# Nanobody variants at the surface of a HigA antitoxin

The starting design is a 126-residue nanobody that sits with its CDR3 loop against a bacterial addiction module antidote protein of the HigA family.

Target sequence: MSKSSTTMPDNDQLPNPHPGEILLEEFLEPLALSQNALARAIDVPPRRINEIVMGKRAITADTDLRLARYFGMSEGFFLGLQADYDLMQRRRELGEQLERIAPRAA

Starting nanobody: EVQLVESGGGVVQPGGSLRLSCAASGFTFSKYYMYWYRQAAGIERELIASISSDGSTYYVDSVKGRFTISRDNSENTMYLQMNSLRAEDTGLYYCARGPRRNIDLREVRLRALLYWGQGTLVTVSS

The predicted pose of the binder on its target:
């Protein structure tokens, strides 16, 4: 092993992966499972899976429940990834606008 | 079946050194991030070091400069060289297979992607 590096900063450069990237890279590819085979297994149109993998479609509760059943994940795993993605994206877009909202006094 | 077997733990005096190994099987080792975690008694497992598929490394501050993570993809093995050991380094050390991509493991949800070994005990006696 000739390669060892400490050049990656802490979390400054962390990616914000769409849940479709996680589905493709961590589930489909390692299992050699095609998008069409997944769609058949969870009884959804193949276009739904393709659009999720391409980052063009959000994961909904319906899709989460089907994926959780099929892969043995806890319900809400993929839906939670979608929420995490959406929050990070929107926070980056809003920037200082959020600071203009005064918190309601507790 | 994914298997991770840690070895190399033992008892050592403060200031001493140990080298841990993690033998991996059941997956394409070279494609995965690999991690060392440790667990002291009564505490949750904590990440201490990671190594990417291409060899890039990360360390938490408490071990930086003392510990070195490495991997040998031809032997499907990850290592942790631990130098200048301290009493607070005592604990059960776990090898973990991470994801195939960089993700933020501070997100509790993403920890569901980890596969764990059985652990090897390191005791640093004062």
């Amino acid at each position: 092993m000739s390669k060892s590096s400490t050049t990656m900063p802490d979390n400054d450069q962390l990616p914000n992966p769409h849940p479709g990237e996680i589905l493709l890279e961590e589930f489909l590819e390692p299992l050699a499972l095609s998008q069409n085979a997944l769609a058949r297994a969870i009884d959804v149109p193949p276009r739904r899976i393709n659009e999720i993998v391409m980052g063009k479609r959000a994961i909904t509760a319906d899709t989460d429940l089907r994926l959780a059943r099929y892969f043995g994940m806890s319900e809400g795993f993929f839906l939670g990834l979608q929420a995490d993605y959406d929050l990070m994206q929107r926070r980056r877009e809003l920037g200082e606008q959020l600071e203009r909202i005064a918190p309601r006094a507790a | 079946e994914v298997q991770l077997v840690e070895s190399g733990g033992g008892v050592v005096q403060p200031g001493g050194s140990l080298r841990l190994s993690c033998a991996a099987s059941g997956f394409t080792f070279s494609k995965y991030y690999m991690y060392w975690y440790r667990q002291a008694a009564g505490i949750e497992r904590e990440l201490i070091a990671s190594i990417s598929s291409d060899g890039s490394t990360y360390y938490v501050d408490s071990v930086k400069g003392r510990f070195t993570i490495s991997r040998d993809n031809s032997e499907n093995t990850m290592y942790l060289q631990m130098n200048s050991l301290r009493a607070e380094d005592t604990g059960l050390y776990y090898c973990a297979r991470g994801p195939r991509r960089n993700i933020d493991l501070r997100e509790v949800r993403l920890r569901a992607l980890l596969y764990w070994g059985q652990g090897t005990l390191v005791t640093v006696s004062s």

Residues are numbered sequentially along each chain, not by an antibody scheme. Binder Arg100 and Arg101 meet an acidic helical stretch of the target comprising Glu21, Glu25, Glu26 and Glu29. Binder Arg109, Leu110, Ala112 and Leu113 cover a largely nonpolar patch formed by target Ile22, Phe27, Phe77, Gly80 and Leu81.

All structures and effects on binding are model predictions, untested by experiment. Each candidate is built from and compared with the template, the best design up to that point.

## CDR3 along the acidic helix

The candidate carrying Arg100Ser and Arg106Leu is predicted to bind more weakly than the start. In the template, Arg100 forms a salt bridge with target Glu29, hydrogen bonds to Glu25 and Glu26, and rests against Pro30, whereas Arg106 only grazes target Leu14. The candidate cannot be placed reliably on the target. Arg100 has more to lose, although the two mutations are not separated.

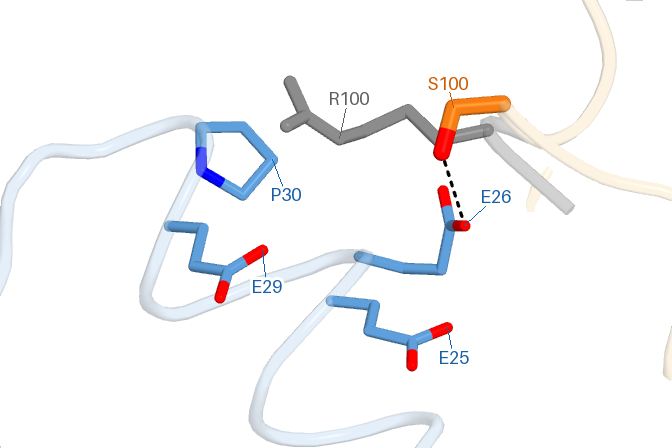
Arg100Ser beside target Glu25, Glu26, Glu29 and Pro30, with the old side chain gray, the new one orange and target residues blue. Dashes in these pictures mark polar contacts in a single prediction; some don't hold up in repeat predictions, and the text doesn't count them.

Ile103Leu outperforms the start in silico and becomes the template. Isoleucine scarcely reaches target Ile22, while leucine packs against it in a shifted pose. Moving the branch one carbon farther from the backbone probably lets the same nonpolar volume fit this surface better.

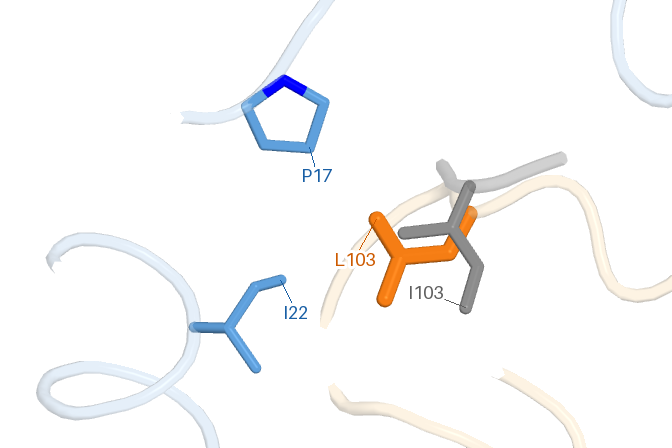
Ile103Leu beside target Pro17 and Ile22.

Together, Tyr33Val and Arg100Phe are predicted to destabilize the complex greatly. Tyr33, in CDR1, has no persistent target contact, and no dependable pose emerges for the candidate. Phenylalanine, like serine, cannot replace the salt bridge to target Glu29, which suggests that charge matters at binder position 100. An indirect cost from Tyr33Val remains possible.

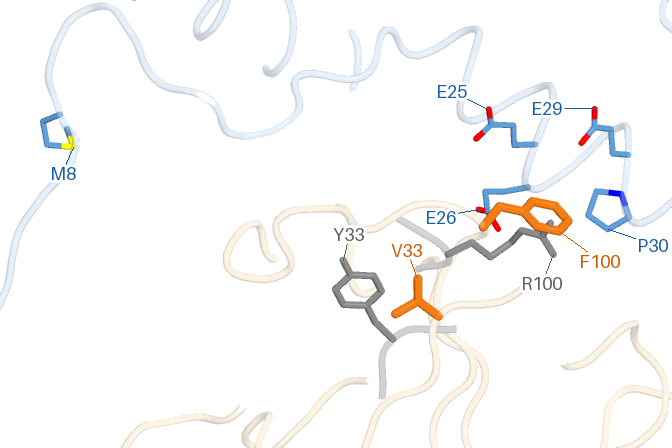
Arg100Phe and Tyr33Val, with target Met8, Glu25, Glu26, Glu29 and Pro30.

With Arg101Asn and Asp104Tyr, the nanobody is predicted to bind far more weakly. Arg101 pairs with target Glu21 and Glu25 and makes a backbone hydrogen bond to Glu26, while Asp104 merely brushes target Met8. The new contacts are uncertain, but a short, neutral asparagine is unlikely to bridge the glutamates as arginine does.

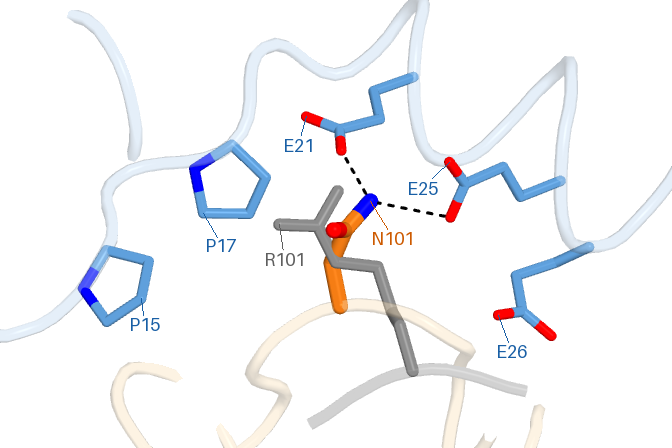
Arg101Asn near target Glu21, Glu25 and Glu26.

## Central CDR3 and the nonpolar patch

Arg106Tyr combined with Ala112Arg underperforms in silico. As the pose shifts, binder position 106 trades a marginal contact with target Met8 for a hydrogen bond to Asn16 and packing against Asp84. Binder position 112 leaves target Phe77 and hydrogen bonds to Ser74. The added polar contacts may not repay the lost cover on the aromatic ring.

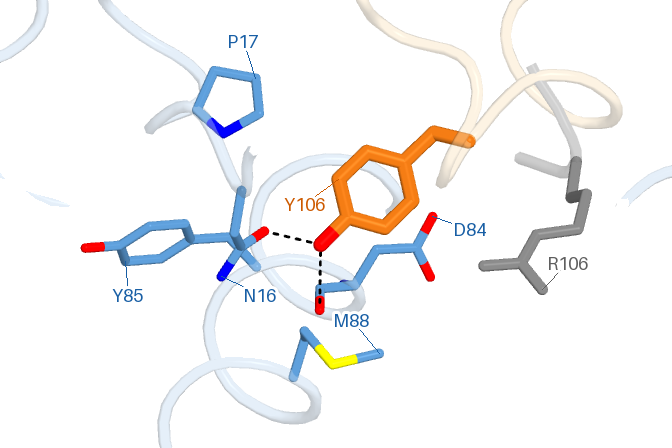
Arg106Tyr near target Asn16, Asp84 and Tyr85, with the old binder laid onto the new pose.

Asp104Ser and Arg106His leave predicted binding about the same, and neither is retained. Both positions give up faint contacts with target Met8: Ser104 forms a main-chain hydrogen bond with target Pro15, and His106 skims target Asp84. Elsewhere in the altered pose, Leu103 moves from target Ile22 to Pro17, Asn102 gains target Leu14, and Arg100 leaves target Pro30. Gains and losses appear to cancel.

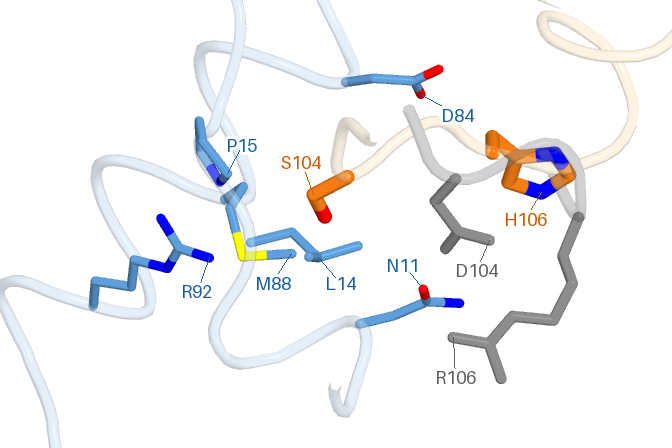
Asp104Ser and Arg106His near target Leu14, Pro15 and Asp84, with the old binder laid onto the new pose.

The candidate with Asp104Gly and Ala112Glu is predicted to bind more tightly, and both mutations are carried forward. The light contact at binder position 104 moves from target Met8 to Pro15, and Glu112 lies against target Phe77 as alanine did. In the adjusted pose, Leu103 adds packing with target Pro17 and Arg106 forms a salt bridge with target Asp84, although Arg100, Arg101 and Arg109 lose some contact. Glycine may let the loop settle differently, but its effect is not isolated.

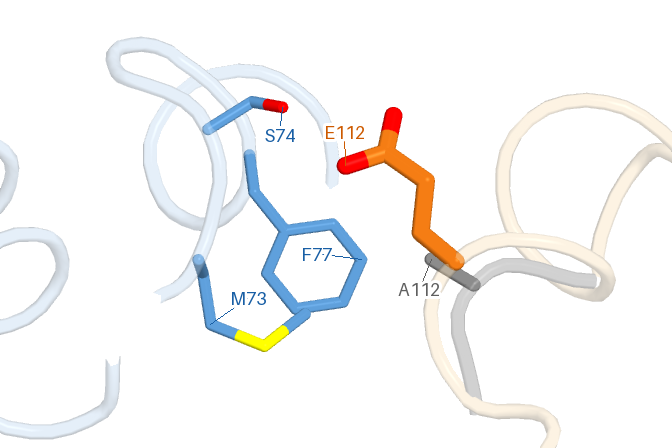
Ala112Glu beside target Met73, Ser74 and Phe77.

Leu103Phe performs on a par with the template in silico, so leucine stays. The ring keeps the packing against target Pro17 and Ile22 and extends to Glu25 and Glu26, while binder Leu105 also settles against Ile22. An aromatic ring plausibly gains little from touching charged glutamates.

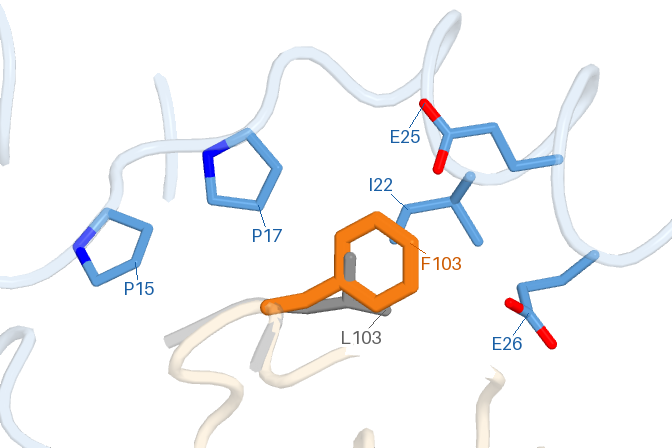
Leu103Phe among target Pro15, Pro17, Ile22, Glu25 and Glu26.

Introducing Leu105Gln and Glu112Arg is predicted to destabilize the complex severely. In the template, Leu105 lightly touches target Ile22 and Leu81, and Glu112 covers target Phe77; the candidate has no reliable pose. A polar amide may suit this nonpolar surface poorly. Arginine at position 112 also features in an earlier unfavorable pair, so either mutation could contribute.

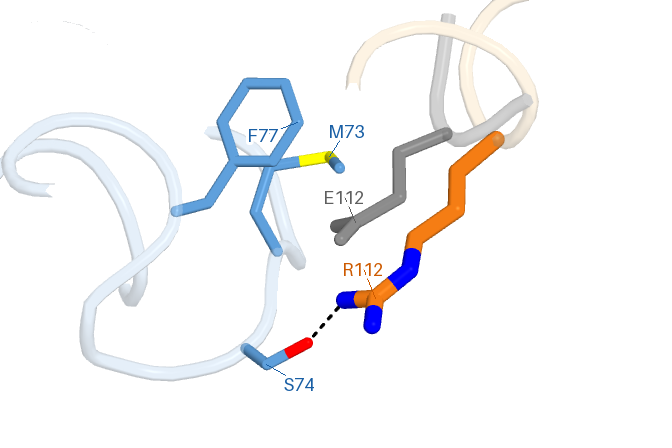
Glu112Arg beside target Met73, Ser74 and Phe77.

Val108Glu with Arg109Met is predicted to stabilize the complex, and this candidate becomes the template. Neither residue at binder position 108 holds a target contact. Arg109 packs against target Gly80 and Leu81 and pairs with Asp84; in a shifted pose, methionine gives up the salt bridge but adds Phe77. A flexible, uncharged chain seems well matched to this patch, particularly as binder Arg106 still pairs with Asp84, though Glu108 may share the credit.

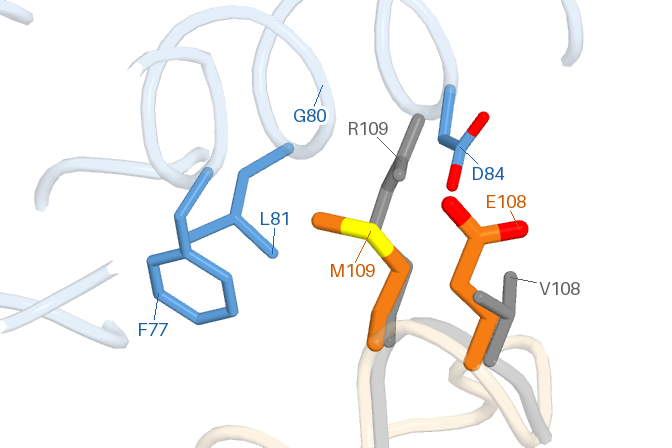
Arg109Met and Val108Glu, with target Phe77, Gly80, Leu81 and Asp84.

## The neighboring loops and the flanks of CDR3

Tyr58His, in CDR2, makes no appreciable difference to predicted binding and is not adopted. The pose moves, but neither side chain engages the target steadily, consistent with a position outside the interface.

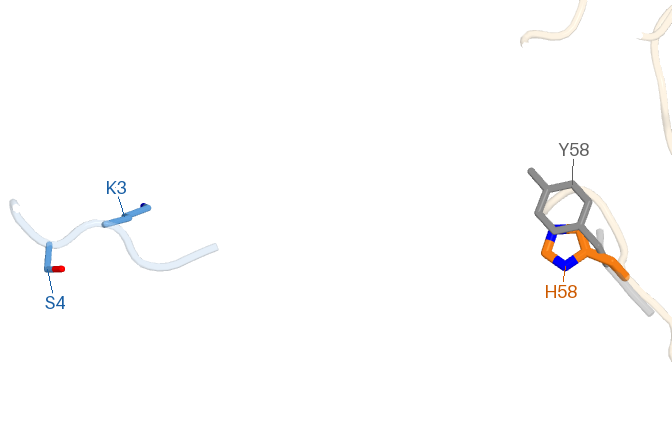
Tyr58His with target Lys3 and Ser4.

A nanobody bearing Asn102Phe and Glu107Ser is predicted to bind more weakly. Asn102 only grazes target Pro15, whereas phenylalanine packs against Met8, Leu14 and Pro15. Binder position 107, previously free of steady contacts, now brushes target Asp84. Arg100 and Arg101 gain contacts as the pose shifts, but Leu103 leaves target Pro17 and Ile22, and Leu105 leaves target Leu81. The new packing seems to displace more valuable packing.

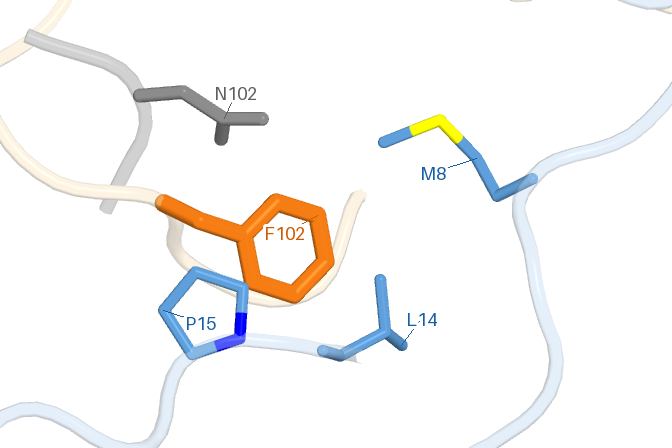
Asn102Phe beside target Met8, Leu14 and Pro15.

Arg101Tyr plus Asn102Asp underperforms by a wide margin in silico. The pose changes, and tyrosine lies against target Glu25 without the salt bridges to Glu21 and Glu25. Asp102, like asparagine, hardly touches target Pro15. Removing a positive charge and adding a negative one probably spoils the match with the acidic helix.

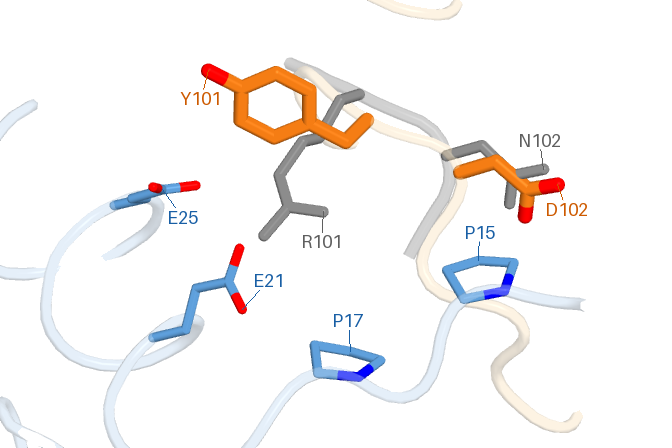
Arg101Tyr and Asn102Asp, with target Pro15, Pro17, Glu21 and Glu25.

On its own, Asn102Val is predicted to destabilize the complex. Valine loses the faint contact with target Pro15. Although Arg101 gains contacts, Leu103 slips from target Pro17 and Ile22 to Pro15, and Leu105 again leaves target Leu81. The resemblance to the Asn102Phe candidate suggests that asparagine supports a loop shape that positions both leucines.

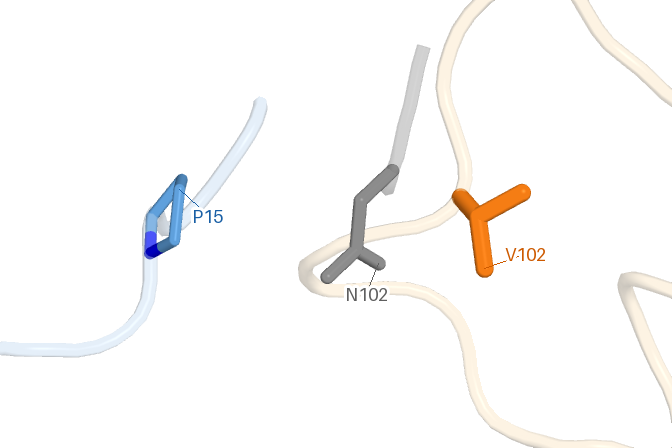
Asn102Val beside target Pro15.

With Tyr32Leu and Leu103Ser, binding is predicted to be much weaker. Binder position 32, in CDR1, loses a slight contact with target Pro30. Where Leu103 packed against target Pro17 and Ile22, serine only skims Pro15 and Pro17, and the shifted pose also takes Leu105 off target Leu81. Loss of nonpolar bulk at position 103 is the likelier cause, though it is not tested alone.

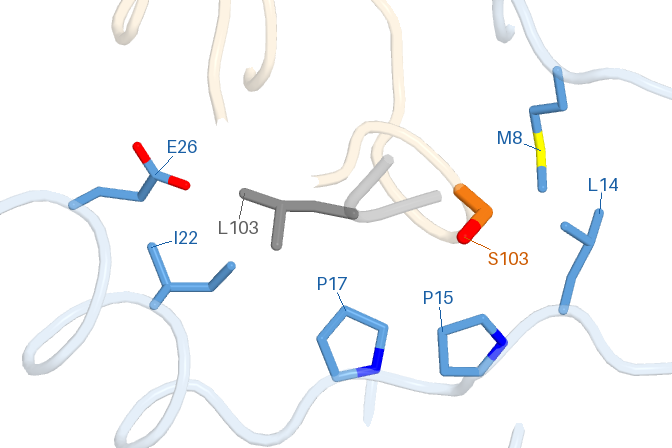
Leu103Ser near target Pro15, Pro17 and Ile22.

The pairing of Arg101Tyr and Leu113Arg underperforms heavily in silico. It removes the arginine that bridges target Glu21 and Glu25 and puts a charge where leucine rested against target Phe27 and Phe77. No trustworthy pose results, so damage to both parts of the interface is inferred from the old contacts.

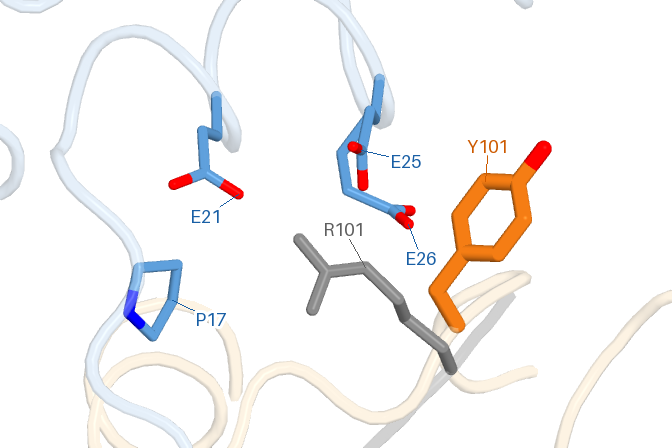
Arg101Tyr near target Pro17, Glu21, Glu25 and Glu26, with the variant laid onto the earlier design's pose.

## The interface as a whole

The best design overall carries Ile103Leu, Asp104Gly, Val108Glu, Arg109Met and Ala112Glu. It is predicted to bind far more tightly than the start, with moderate confidence in the modelled interface.

Final nanobody: EVQLVESGGGVVQPGGSLRLSCAASGFTFSKYYMYWYRQAAGIERELIASISSDGSTYYVDSVKGRFTISRDNSENTMYLQMNSLRAEDTGLYYCARGPRRNLGLREEMLRELLYWGQGTLVTVSS

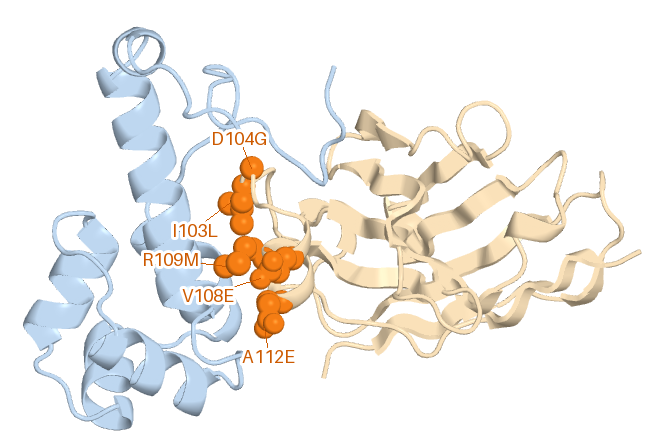
The whole final complex, with the target pale blue, the binder pale orange and side chains that differ from the start as orange spheres.

The predictions favor a CDR3 that offers positive charge to the acidic helix and nonpolar side chains to the adjoining surface. Binder Arg100 and Arg101 pair with target Glu21, Glu25 and Glu29, and Arg106 pairs with target Asp84. Binder position 103 suits leucine or phenylalanine against target Pro17 and Ile22. Binder Leu105, Met109 and Leu113 cover target Phe27, Phe77, Gly80 and Leu81, while Glu112 lies on target Phe77 and hydrogen bonds to Ser74. Asparagine at 102 and glycine at 104 may help mainly through loop shape.

The predictions disfavor candidates that replace Arg100 or Arg101, put polar residues at 103 or 105, or bring arginine to 112 or 113, although all of this evidence comes from paired mutations. They also disfavor nonpolar replacements for Asn102: contacts gained elsewhere do not appear to compensate for moving the binder's leucines off target Ile22 and Leu81.